The target is a MoaD/ThiS family protein from Flavobacteriaceae.

Target sequence: MEITILTFGILSDLLEKEEFQVQLTPEMNVLNFKQYLLENFSKLNGYSNFSVAINETYASDDTIIKEKDIIALIPPVSGG

Starting nanobody, numbered sequentially along the chain: EVQLVESGGGLVQAGGSLRLSCVASGISSDHKLMAWYRQPPGNERDWVATIIQGRQEYADSVKGRFTVSRDNAKNTLYLQMNSLEPEDTATYYCWDFRNRIWGQGTLVTVSS

Predicted starting complex, target first:
Amino acid sequence: MEITILTFGILSDLLEKEEFQVQLTPEMNVLNFKQYLLENFSKLNGYSNFSVAINETYASDDTIIKEKDIIALIPPVSGG
Amino acid sequence: EVQLVESGGGLVQAGGSLRLSCVASGISSDHKLMAWYRQPPGNERDWVATIIQGRQEYADSVKGRFTVSRDNAKNTLYLQMNSLEPEDTATYYCWDFRNRIWGQGTLVTVSS
């Protein structure tokens, strides 16, 4: 399934992309998706505590990614 | 038709404050992810702040000085900018995640 990924802040700089598409296996959850990103984009290893949002809603690690979902990678909060 | 209209830009002295507004039309108040970007003269667009599900995230360069907020009743996104510096000079753009659209931009010029 093809998934659109949007990045913000430092994550855009590390990935050198603000928007891109990836092909994921069906029924991949957010935890496995984070592992996929760390394996394919080694520059993220220092920022593994980023948040994942699916269709404008923060997602837990157990959340299943569905076809045509739009995912946002949100930099970790460093304080208010 | 979905449209974002920014306003509130202008000329301000360093140390001053401005509040930018982004009025959304054709977008329901249930849009949970919106953002501000800025494009300094002669440079690429930079991320400034994001609001998602009521939670705010900021670029390090503006943290502690800028505040993003949203008024759902007015369907308006705000950027409160305090302690402005000449480096904050840019055209500021509102962005909506769901429709992936930009506003027209509003120019902020900070003079020393």

Every structure and binding effect described here is computed rather than measured.

## Trial 1

Scoring of L33R with I52V places predicted binding below the parent sequence, here the starting nanobody. Binder Leu33 (CDR1) rests against target Glu56, with a backbone hydrogen bond, while binder Ile52 (CDR2) meets target Glu56 and Tyr58. The variant cannot be placed reliably, so its new contacts are unknown.

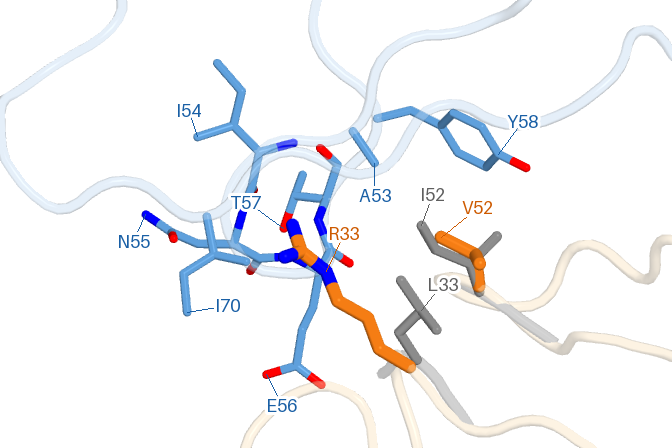
L33R and I52V overlaid on the parent pose, with old side chains gray, new ones orange and target residues, including Glu56 and Tyr58, blue. These views use one predicted model apiece and draw its polar contacts as dashes; some don't hold up in repeat predictions, and the text doesn't count them.

## Trial 2

The I52L/E57P variant's predicted grip is tighter than before. Binder Leu52 keeps isoleucine's contacts with target Glu56 and Tyr58. Binder Glu57 lay against target Ile74, and proline also reaches Val77. Removing a charge from this nonpolar patch may help, though neither swap is tested alone. Both carry forward.

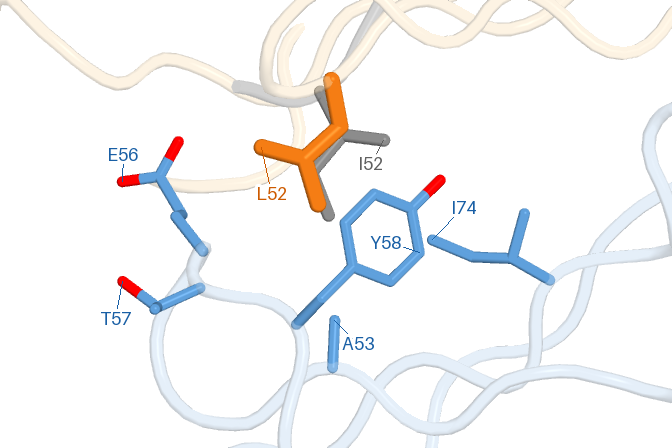
I52L beside target Glu56 and Tyr58.

## Trial 3

H31G with Q56T is predicted to bind about as strongly as the parent sequence. Before and after, binder positions 31 and 56 only graze target Glu56 and Val77, respectively. Binder Arg98 loses its salt bridge to target Glu56 at no evident net cost. Neither swap is kept.

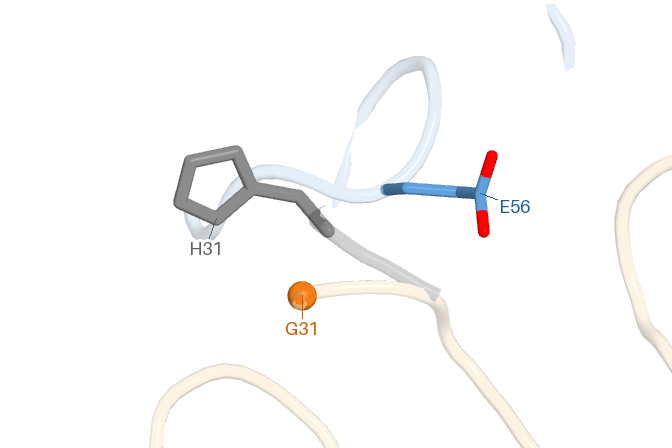
H31G near target Glu56.

## Trial 4

With Q56T and Y58H in place, modelled binding is stronger than for the parent sequence. Binder position 56 still just brushes target Val77, and neither tyrosine nor histidine at binder position 58 makes a steady contact. The contacts do not explain the gain. Both swaps are kept.

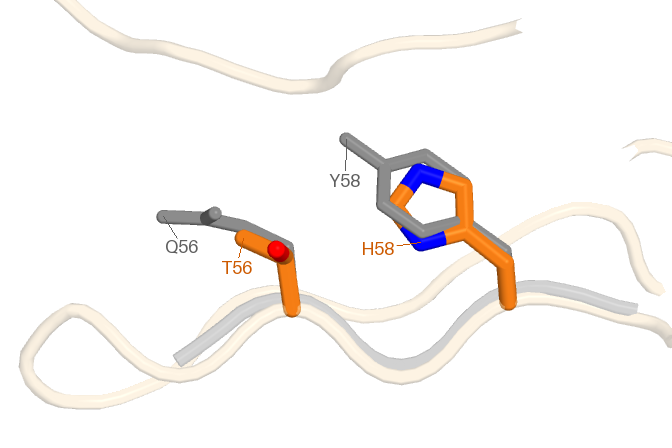
Q56T and Y58H, with no target residue close enough to draw.

## Trial 5

Variant Q53T/R55M/F97R shows a large loss in predicted affinity. In the parent, binder Gln53 and Arg55 lean on target Tyr58, and binder Phe97 (CDR3) covers target Leu6, Glu56, Ile70 and Ala72. Arginine may suit that mostly nonpolar surface poorly, but there is no dependable pose to check. The swaps are dropped.

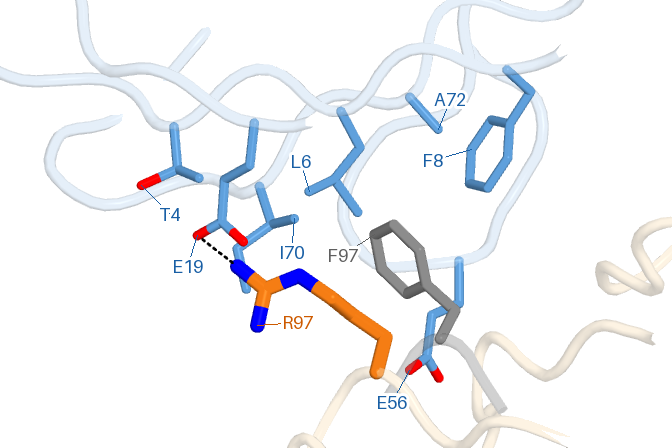
F97R among target Leu6, Glu56, Ile70 and Ala72.

## Trial 6

Scoring of P57H, F97L and R98E puts predicted binding above the parent sequence. Where binder Pro57 touched target Val77, histidine lies against target Tyr58, Ile74 and Val77, hydrogen bonding to that tyrosine and to the backbone of Pro75 and Val77. Its flat, polar ring plausibly suits a site offering both packing and hydrogen-bond partners.

Nearby, binder Thr50 gains contact with target Ile74, and binder Leu52 and Thr56 gain backbone hydrogen bonds to target Tyr58 and Ser78, respectively. Binder Gln53 loses its bond to the target backbone. Binder Leu97 keeps only target Leu6 and Glu56, and binder Glu98 brings a like charge near that glutamate, which arginine only grazed. CDR2 seems the likeliest source of the gain, but no swap is isolated. All three carry forward.

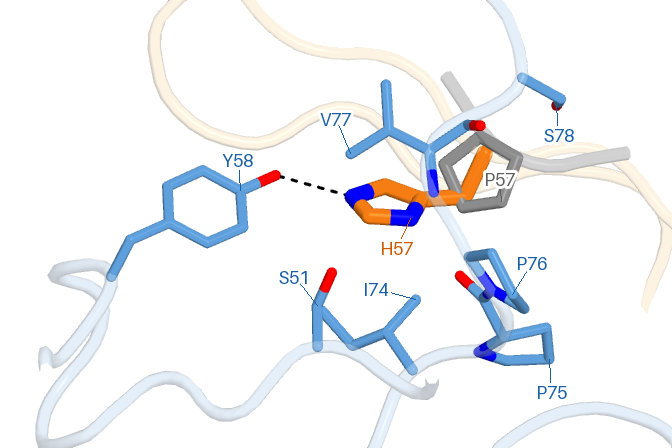
P57H with target Tyr58, Ile74, Pro75 and Val77.

## Trial 7

The D30E/H31G variant's computed grip is about the same as before. Binder position 30 has no lasting target contact with either acid, and position 31 still only skims target Glu56. This part of CDR1 appears peripheral, and the parent sequence stays.

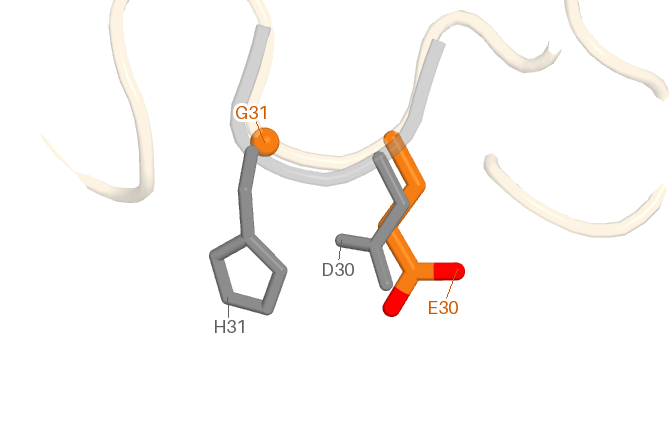
D30E and H31G, with no target residue within drawing range.

## Trial 8

The binder carrying L33I, H57I and L97G is predicted to bind far more weakly than the parent sequence. No trustworthy pose emerges. Isoleucine cannot make the side-chain hydrogen bonds of binder His57, glycine removes the side chain that met target Leu6, and L33I changes the shape facing target Phe8. Any of these could matter, and none is kept.

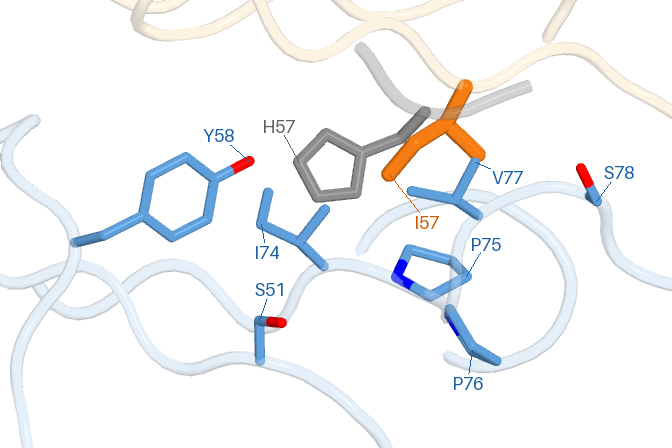
H57I near target Tyr58, Ile74 and Val77.

## Trial 9

With L33F and H57W in place, predicted binding is much weaker than for the parent sequence. Binder Leu33 fits against target Phe8 and Glu56, and binder His57 against target Tyr58, Ile74 and Val77. Larger rings may crowd these sites, although the variant's placement is uncertain. Both swaps are discarded.

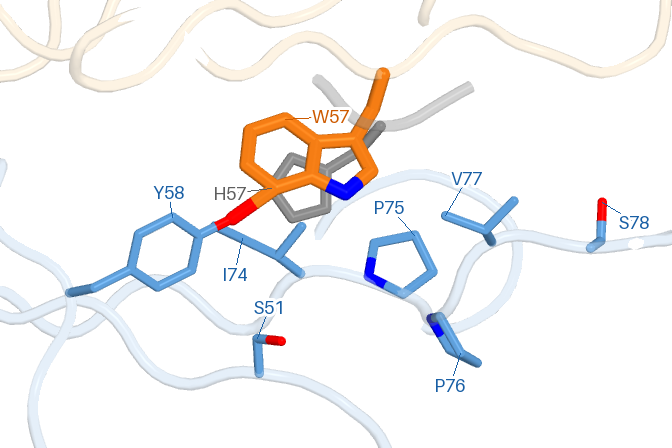
H57W beside target Tyr58, Pro75 and Val77.

## Trial 10

Variant T50R/L97Y shows a steep drop in computed affinity. Binder Thr50 and Leu97 contact target Ile74 and Leu6, respectively. Both replacements bring bulk and a charged or polar tip toward nonpolar partners, a possible mismatch that the unreliable model cannot confirm. The parent sequence stands.

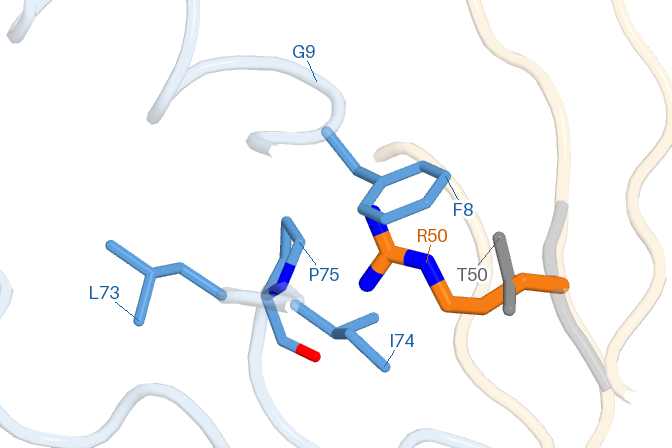
T50R overlaid on the parent pose near target Phe8, Ile74 and Pro75.

## Trial 11

Scoring of L52F with R55S places predicted binding far below the parent sequence. Binder Leu52 and Arg55 both press against target Tyr58. Phenylalanine may be too wide and serine too short to preserve that fit, but the new contacts cannot be read with confidence. Neither swap is retained.

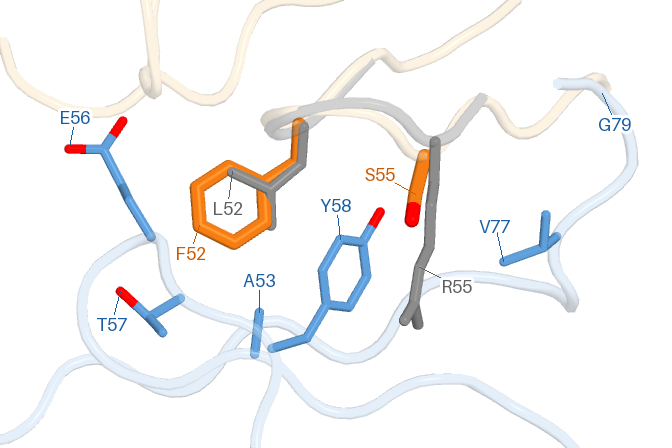
L52F and R55S laid onto the parent pose by target Glu56, Tyr58 and Val77.

## Trial 12

The H57Q/H58Y/L97F variant's modelled grip is far looser than before. Binder Gln57 still hydrogen bonds to target Tyr58, but lacks histidine's packing against that ring and Val77, and its bonds to the target backbone. Binder His58, which now hydrogen bonds to target Ser78, gives way to a tyrosine that keeps the backbone bond but loses the side-chain one.

Binder Thr50, Leu52 and Thr56 also lose contacts. Binder Phe97 reaches more of the target than leucine, adding Asn55 and Ile70, so a loosened CDR2 is the more plausible cause. The swaps are dropped.

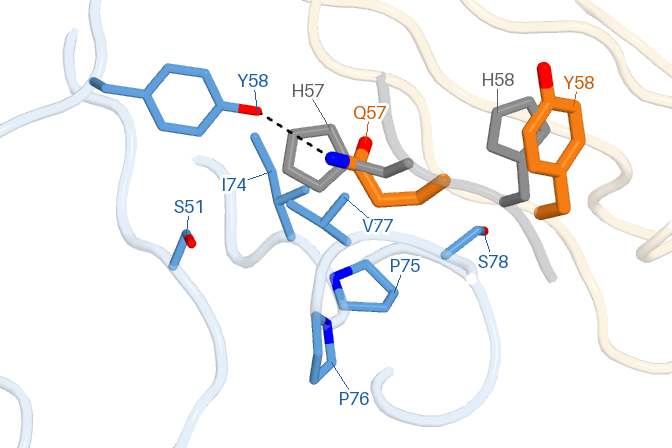
H57Q and H58Y with target Tyr58, Pro75, Val77 and Ser78.

## Trial 13

L33F with E98G is expected to bind much more weakly than the parent sequence. Glycine removes the like charge that binder Glu98 holds near target Glu56. Any relief may be outweighed by a floppier CDR3, or by binder Phe33 crowding target Phe8. No reliable pose separates these possibilities, and neither swap is kept.

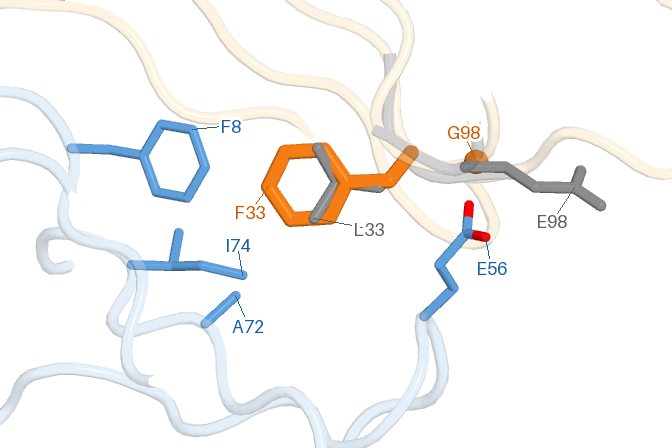
L33F and E98G near target Phe8 and Glu56.

## Trial 14

With T50P and H57M in place, computed binding is far weaker than for the parent sequence. Proline could distort the binder backbone where Thr50 meets target Ile74, and methionine offers neither the ring nor the polar nitrogens of binder His57. The variant's pose is unresolved, and the parent sequence stays.

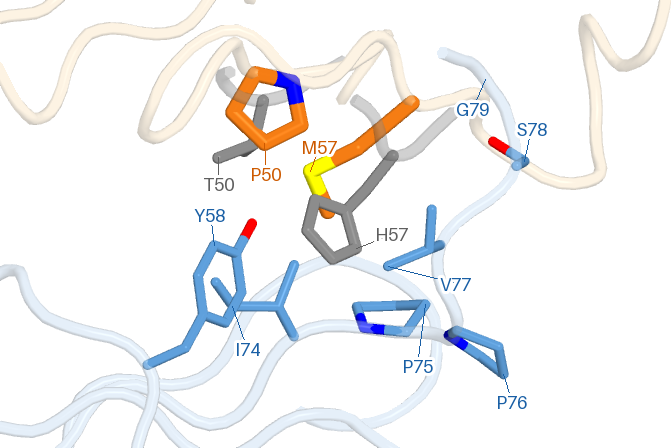
T50P and H57M overlaid on the parent pose beside target Tyr58, Ile74 and Val77.

## Trial 15

Variant L33F/L52Y shows a large loss in predicted affinity. Both binder leucines rest against target Glu56, with target Phe8 and Tyr58 as their other partners. Aromatic rings may not fit that space, though no credible complex is available to inspect. Both swaps are set aside.

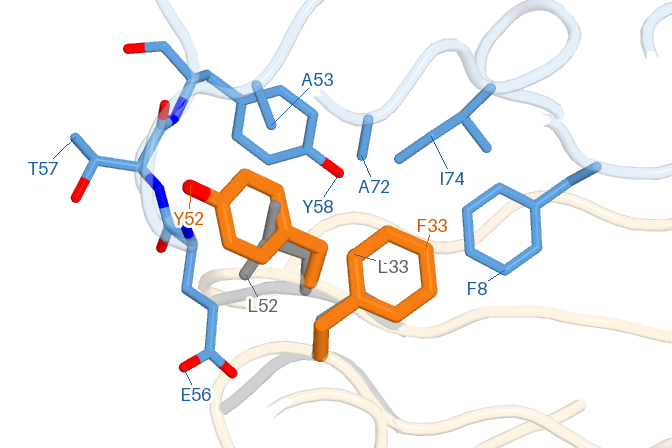
L33F and L52Y laid onto the parent pose near target Phe8, Glu56 and Tyr58.

## Trial 16

Scoring of L33W, T50L and L52F puts modelled binding far below the parent sequence. The swaps enlarge binder side chains that already touch target Phe8, Ile74 and Tyr58, respectively. Overfilling is a reasonable guess, but the new geometry is uncertain. None carries forward.

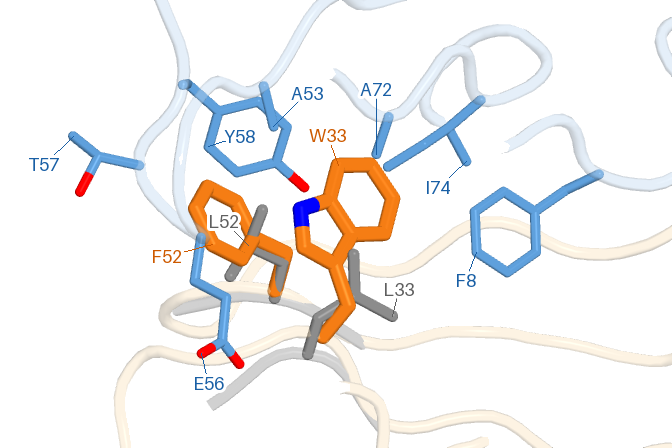
L33W and L52F overlaid on the parent pose with target Phe8, Glu56 and Tyr58.

## Trial 17

The L33D/L52I/R55H variant's predicted grip is much looser than before. Aspartate puts an acid where binder Leu33 met target Phe8 and the acidic Glu56, which could cost packing and add repulsion. The other swaps reshape side chains lying against target Tyr58. The variant has no convincing placement and is dropped.

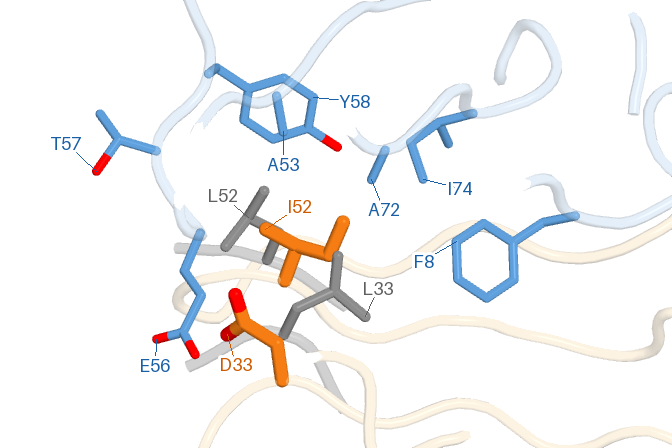
L33D and L52I beside target Phe8, Glu56 and Tyr58.

## Trial 18

L33I with R55N is predicted to bind far more weakly than the parent sequence. Binder Ile33 still touches target Glu56, but loses leucine's backbone hydrogen bond to it and the contact with target Phe8. Binder Asn55 keeps arginine's partners, target Tyr58 and Val77. Binder Thr50 lets go of target Ile74, and binder Thr56 loses its hydrogen bonds to target Gly79. Leucine's particular shape may matter, although R55N could share the blame. Neither swap is kept.

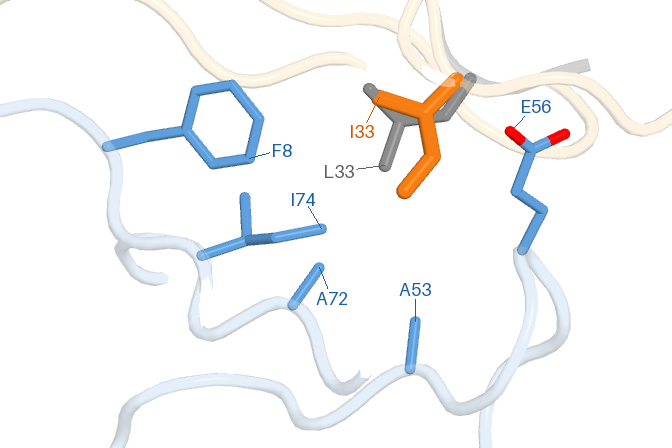
L33I near target Phe8 and Glu56.

## Trial 19

With S29I and G54K in place, predicted binding is stronger than for the parent sequence. Binder position 29 makes no steady contact as serine or isoleucine. Binder Gly54 had none either, and lysine only brushes target Gly79 and Gly80. Such light contacts leave the gain unexplained. Both swaps are kept.

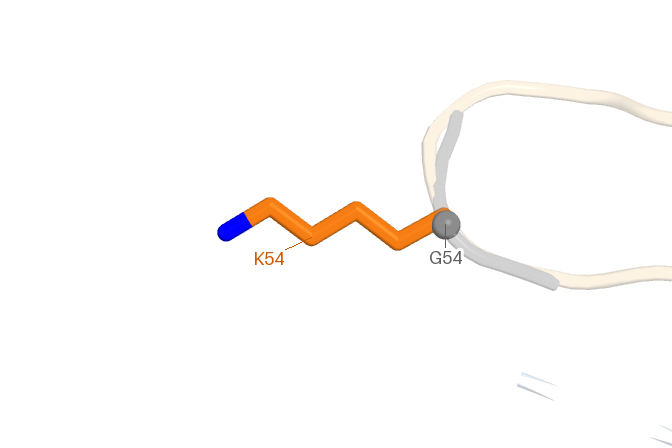
G54K, with no target residue near enough to show.

## The resulting design

The best design comes from trial 19 and differs from the start by S29I, I52L, G54K, Q56T, E57H, Y58H, F97L and R98E. Its predicted binding is far better than the starting nanobody's, and its interface is modelled with confidence.

Final sequence: EVQLVESGGGLVQAGGSLRLSCVASGISIDHKLMAWYRQPPGNERDWVATILQKRTHHADSVKGRFTVSRDNAKNTLYLQMNSLEPEDTATYYCWDLENRIWGQGTLVTVSS

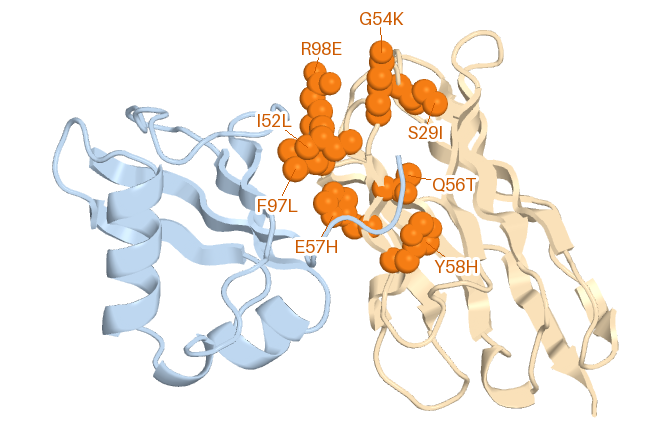
The whole final complex, with the target pale blue, the binder pale orange and side chains that differ from the start as orange spheres.

## What this target wants

The predictions favor a CDR2 fitted around target Tyr58 and along the target's tail from Ile74 to Gly79. Because swaps always come in groups, preferences at single positions are inferences. Histidine is favored at binder position 57, where it combines ring packing with hydrogen bonds. Polar binder Thr56 and His58 bond to the tail, compact Thr50 meets target Ile74, and binder Leu52, Gln53 and Arg55 lie against target Tyr58.

The target's nonpolar patch at Leu6 and Phe8 is covered by hydrophobic binder residues: Leu33, Trp47, Trp95 and Leu97. Binder Arg100 adds a salt bridge to target Glu19, whereas target Glu56 appears not to need a positive partner.

The predictions favor keeping leucine at binder position 33, since every variant replacing it fares worse. They also argue against aromatic rings at 52, larger residues or proline at 50, shorter side chains at 55, replacing histidine at 57, and arginine, glycine or tyrosine at 97.